# A helical minibinder on the strands of a PqqD family protein

The surface covered by this binder is a set of strands and adjoining loops on a PqqD family protein from Lactobacillales. It combines hydrophobic side chains, acidic groups and exposed backbone.

Target sequence: MFELLLDTEFLTFSDQAVLVKEGYIFEINETGEEIIRMIIKGNDIDDIKLYLFEKFNVVDKHELDNDVDNFVEFLLKNELARRVL

Starting minibinder, 92 residues: SKEELYQKVKQKIWKALIDLMREEDLSEEAQNVMVNIAKAVLAKIQNGEEPDVDEIIEENVAGKEDIIDEEIVEKIKEILEEILEEYEEELQ

Folding the sequences together gives this model.
Amino acid sequence: MFELLLDTEFLTFSDQAVLVKEGYIFEINETGEEIIRMIIKGNDIDDIKLYLFEKFNVVDKHELDNDVDNFVEFLLKNELARRVL
Amino acid sequence: SKEELYQKVKQKIWKALIDLMREEDLSEEAQNVMVNIAKAVLAKIQNGEEPDVDEIIEENVAGKEDIIDEEIVEKIKEILEEILEEYEEELQ
């Protein structure tokens, strides 16, 4: 399970989302926005992968799983999120 | 490098516009107009084109005068022109 750190701001506009951390802005695409929304709602990574697989009509599940894992690693590496047990 | 400079410009534009949105307590609709302006400017720069700030602003503000007033539009223009001028100087 993951959660955004308290000092990570999530700003959403009609056609763009961003995360703000210590004044630095990270542009977030549509897939990333959905992942963040599901993290905020308390879904685990397996639920996120299943949801995205169905929502985006994905052909290659392994590529989707890797993309989700890579995005979560991006969040952890930039201290935008943390693991919770 | 040109990519590093682009990332610096992108950060400056986003930060300045977000600060303006918060300082002026702009509506969600006004914020969306500003985001569309920022995206249009950044798209031009990314494609190696010179953004026409006046044209981009006019295209995004037309018919929305009751959402975003002239004073805010002028502040957006000043912010973008200052950032773009600095960007062009660093390209030289």

The target's strands present nonpolar L11, F13, V18, V20 and I25, together with E9, Q16, Y24 and E27, while its loops supply S14, D15 and G23. Helix 1 of the binder lies against the strands, and helix 2 meets target F13 and the loop after it.

All structures and outcomes here are computed predictions, not laboratory measurements. Each step applies mutations to the baseline, the best design so far, and is compared with it.

## The hydrophobic strand face

Step 1 combines I18V in helix 1 with Q31M and V35A in helix 2, and scores far below the starting design. V18 of the binder still meets target L11, and M31 and A35 still meet target F13, but binder W14 loses its contact with target V18. The smaller side chains at 18 and 35 may fill the interface less completely.

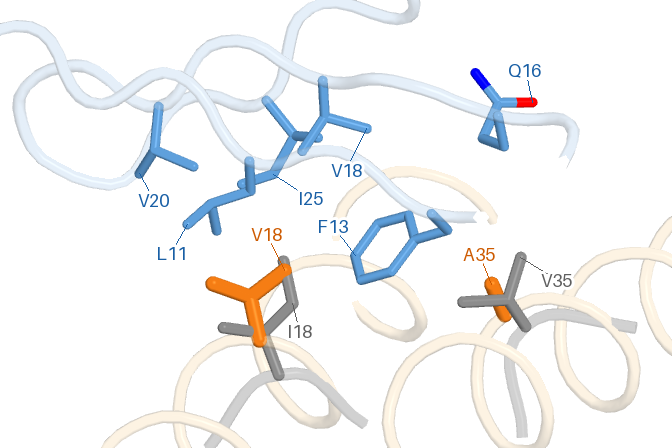
I18V and V35A near target L11 and F13, with old side chains in gray, new ones in orange and target residues in blue. Throughout, dashed lines are the polar contacts of just the one model drawn; the text counts only contacts that most of the models share.

Step 2 makes K10P, W14F and Q31R, and predicted affinity is much lower. The binder can no longer be placed reliably. In the baseline, K10 forms a salt bridge with target E27, while W14 lies against target F13, Q16, V18 and I25 and hydrogen-bonds to that same glutamate. Phenylalanine lacks the indole NH, and proline removes a charge and may distort helix 1.

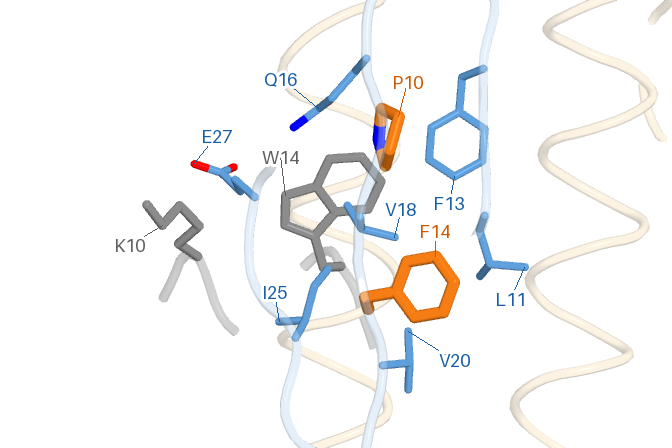
W14F and K10P beside target F13, V18, I25 and E27.

## The loops and exposed backbone

In step 3, K15M, N32D and K39L are together expected to enhance affinity, and all three enter the baseline. On helix 1, M15 settles against target G23 and I25, which lysine only grazes. On helix 2, D32 keeps asparagine's hydrogen bond to the backbone of target S14 and adds one to its side chain. These gains plausibly outweigh the loss of the bond from K39 to the backbone of target D15.

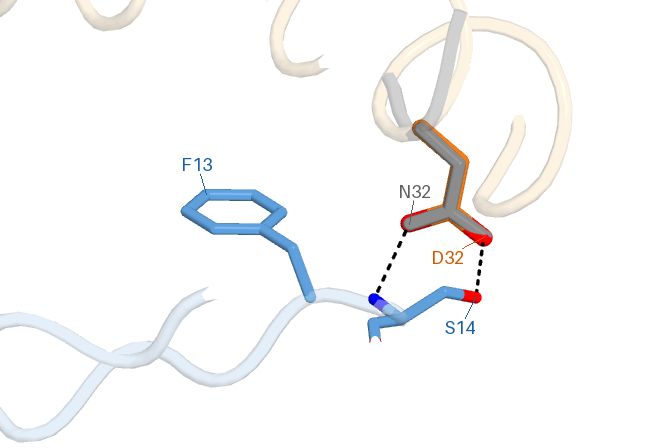
N32D next to target F13 and S14.

Step 4, with Q11H, M15R and Q31M, scores far below the new baseline. Q11 in helix 1 rests on target Y24 and I25 and bonds to the latter's backbone. Histidine bonds to the backbone of target G23 instead and leaves the tyrosine, while R15 gives up methionine's packing. Either change could be costly; M31 stays on target F13.

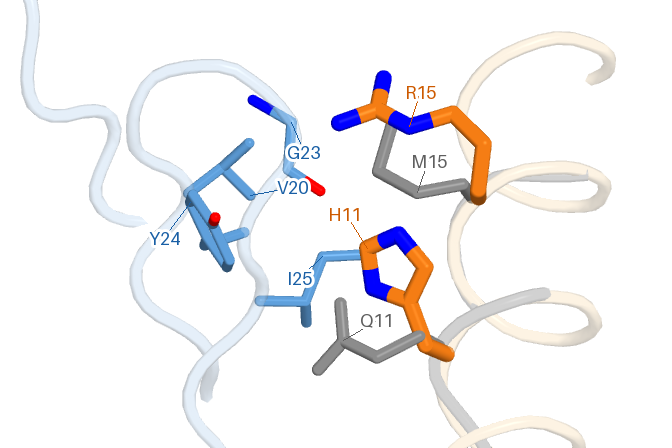
Q11H and M15R beside target G23, Y24 and I25.

## The nonpolar patch and its acidic rim

Step 5 introduces Q11R, I18T and M21L along helix 1, and is expected to reduce affinity sharply. No dependable bound arrangement emerges. In the baseline, I18 covers target L11 and M21 covers target F13. A polar threonine and a branched leucine may fit this patch poorly, although replacing Q11 could matter as much.

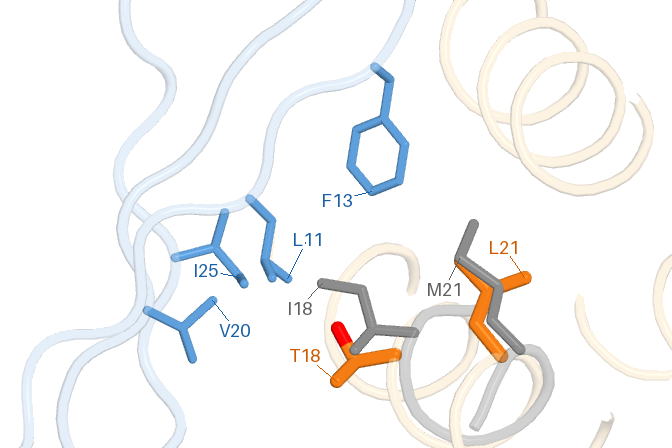
I18T and M21L near target L11 and F13, with the variant laid onto the earlier design's pose.

With M21E, N36Q and L42M in step 6, predicted affinity is far lower, and the binder's position is uncertain. N36 and L42 of helix 2 only skim target D15 and E27, respectively. M21E is therefore the likeliest cause, since it would put a carboxylate against target F13, but it is not tested alone.

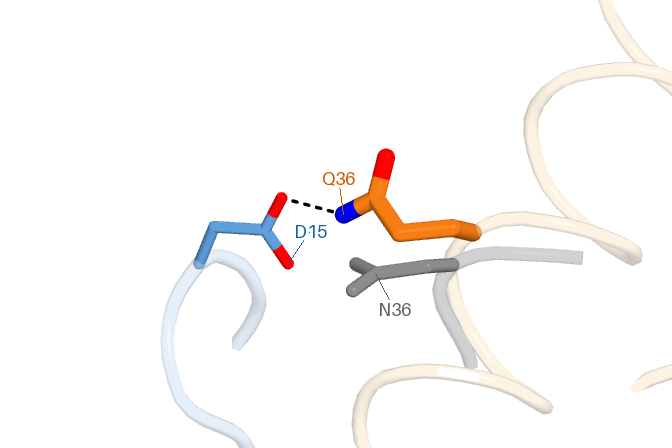
N36Q beside target D15.

Step 7 brings together K10E, M15F and L39K, and scores far below the baseline. Its contacts cannot be read with confidence. Glutamate at position 10 would turn attraction to target E27 into repulsion, and a rigid ring at 15 may not follow the surface of target G23 and I25 as methionine does.

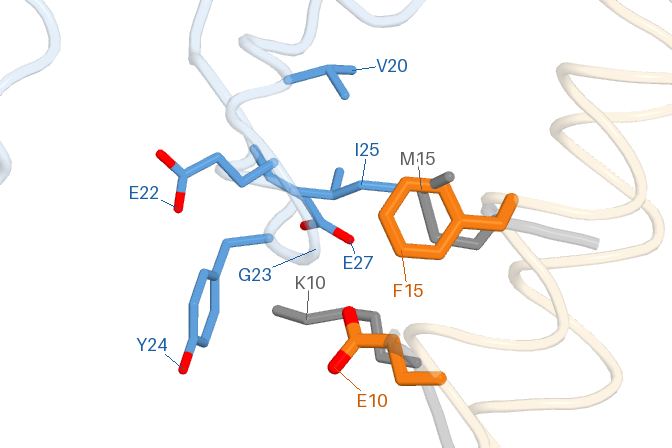
M15F and K10E near target G23, I25 and E27.

The mutations of step 8, K10Y, I18F and N36Y, are expected to reduce affinity greatly. The modelled complex is too uncertain to show why. Tyrosine cannot reproduce the salt bridge to target E27, and phenylalanine may be too bulky for the space beside target L11.

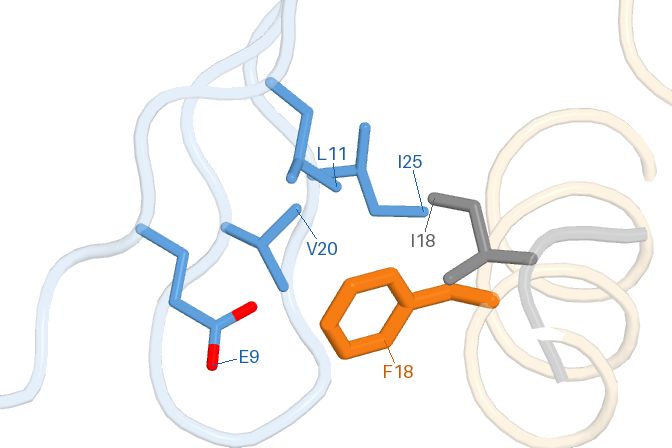
I18F among target E9, L11, V20 and I25.

Step 9 makes Q11R, N36D and L39H, and predicted affinity is again much lower, with no well-defined placement. Positions 36 and 39 make only marginal contact beforehand, so suspicion falls on replacing Q11, the partner of the target I25 backbone. D36 might also repel target D15.

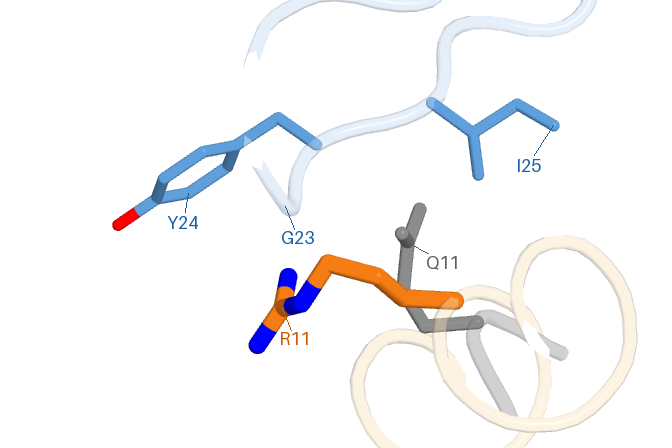
Q11R beside target G23, Y24 and I25.

## Around target Y24, E9 and S14

Step 10 combines Q7E in helix 1 with V33I and A38L in helix 2, and scores above the baseline, so all three are carried forward. E7 hydrogen-bonds to target Y24, whereas Q7 has no lasting contact. A carboxylate is a good acceptor for a phenolic hydroxyl, which may explain the gain. Positions 33 and 38 do not engage the target steadily before or after, though they could contribute through the binder's own fold.

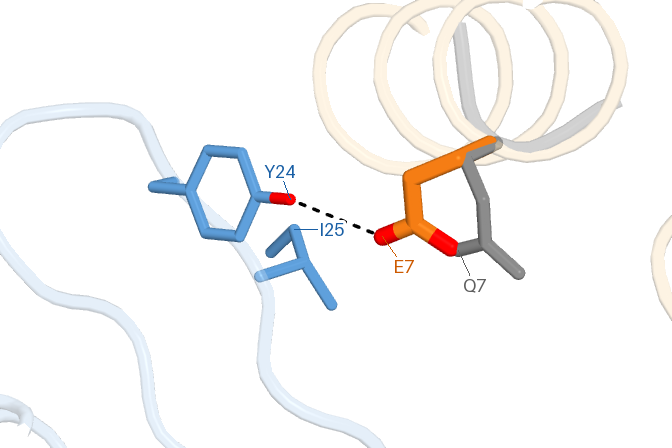
Q7E near target Y24 and I25.

Step 11 changes helix 1 with Q11I, M15R and R22E, and is expected to reduce affinity by a wide margin. Isoleucine cannot make glutamine's bond to the target I25 backbone, and R15 only brushes the surface that methionine covers. E22 replaces a salt bridge to target E9 with a close approach of like charges. The bond from E7 to target Y24 also disappears.

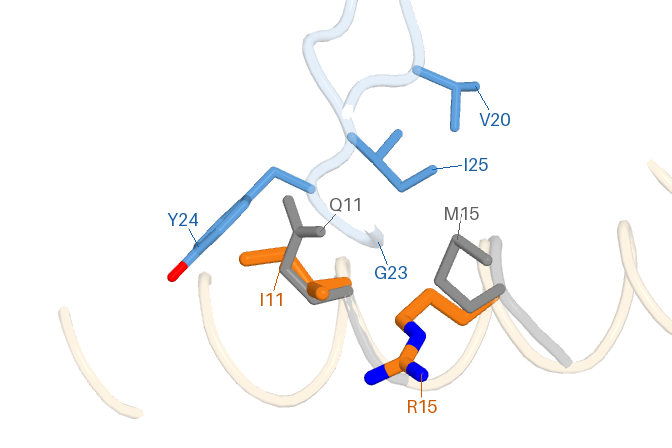
M15R and Q11I beside target G23, Y24 and I25.

For E7R, M15E and D32E in step 12, predicted affinity is far lower. R7 loses the bond to target Y24, and E15 hardly reaches target G23 and I25. The longer E32 preserves the bonds to target S14 and touches target F13, while binder Q31 loses its contact with that ring. The losses on helix 1 seem the more probable cause.

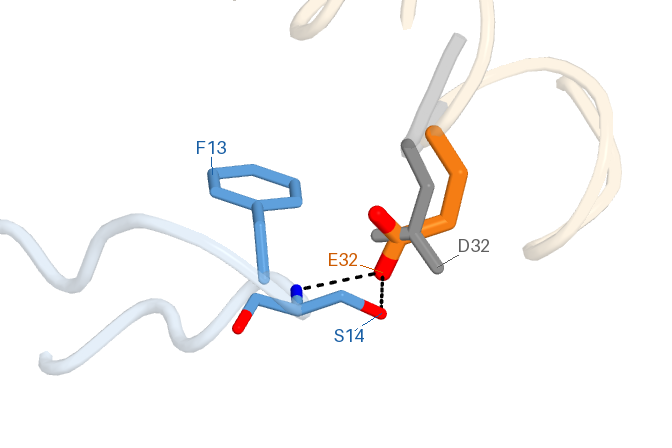
D32E next to target F13 and S14.

Step 13, comprising R22F, N36Y and L42V, scores below the baseline. F22 gains contact with target L11, and Y36 leans on and hydrogen-bonds to target D15. However, the salt bridge to target E9 is gone, as are the bond from E7 to target Y24 and the faint contact at position 42. The added packing apparently does not repay these losses.

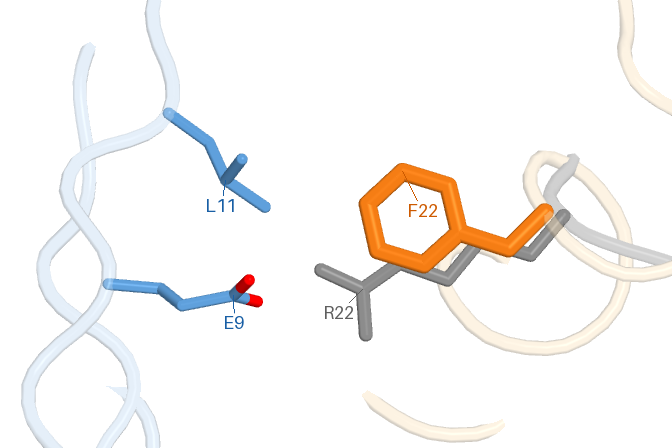
R22F near target E9 and L11.

## The stretch from target G23 to E27

Step 14 makes M15P in helix 1, K77R in helix 4 and Q92N at the chain's end, and predicted affinity is about unchanged, so the baseline stays. P15 retains contact with target I25 but not G23, and positions 77 and 92 remain off the interface. Target E27 loses its salt bridge with K10 but gains a hydrogen bond from binder Y6, while L39 meets target Q16. These exchanges may balance out, despite proline's usual cost in a helix.

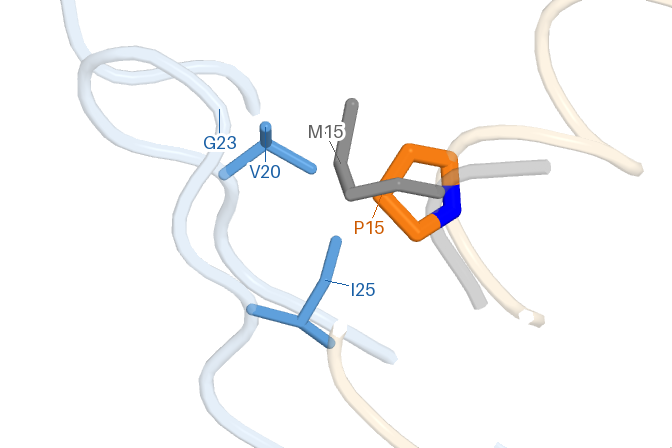
M15P beside target V20, G23 and I25.

In step 15, Q11L, W14Y and M21G are expected to reduce affinity severely, and the bound geometry is unresolved. Leucine has no polar side-chain group to offer the target backbone, and tyrosine is smaller than tryptophan. Glycine removes a side chain from target F13 and may also loosen helix 1.

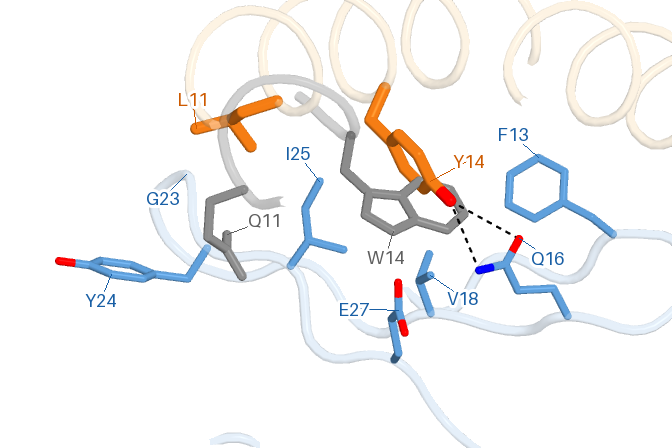
W14Y and Q11L near target F13, Y24, I25 and E27.

Step 16 applies E7K, K10T and Q11S, and scores far below the baseline. K7 makes no stable contact, and the short T10 and S11 scarcely reach the target. The polar links to target Y24, E27 and the I25 backbone all vanish, and new packing of M15 on target V20 appears insufficient to compensate.

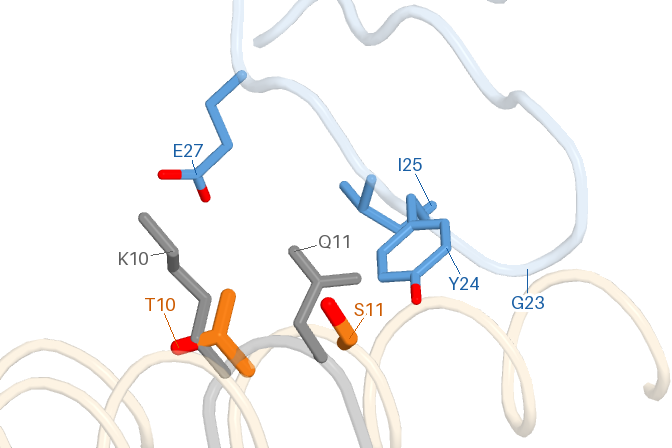
Q11S and K10T beside target G23, Y24, I25 and E27.

## The interface as a whole

The best design overall comes from step 10. It carries Q7E, K15M, N32D, V33I, A38L and K39L, scores above the start and has a confidently predicted interface.

Final sequence: SKEELYEKVKQKIWMALIDLMREEDLSEEAQDIMVNILLAVLAKIQNGEEPDVDEIIEENVAGKEDIIDEEIVEKIKEILEEILEEYEEELQ

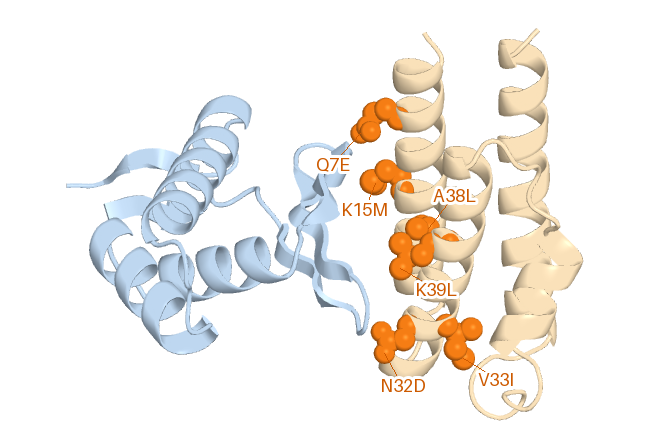
The final complex, with the target in pale blue, the binder in pale orange and side chains that differ from the start as orange spheres.

Because the mutations come in groups, preferences at single positions remain inferences. The predictions favor a well-filled hydrophobic centre: W14 across the strands, I18 on target L11, and M21 and V35, joined by Q31, around target F13. Position 15 appears to suit a nonpolar side chain against target I25, with methionine retained and proline tolerated. L39 lies at the edge, on target D15.

Around this centre, the predictions favor polar groups of matching reach and charge: Q11 for the target I25 backbone, E7 and D32 for the hydroxyls of target Y24 and S14, and K10 and R22 opposite target E27 and E9. They disfavor combinations that replace Q11 or W14, resize I18, put charge at 15 or 21, or set acidic side chains against the target's own.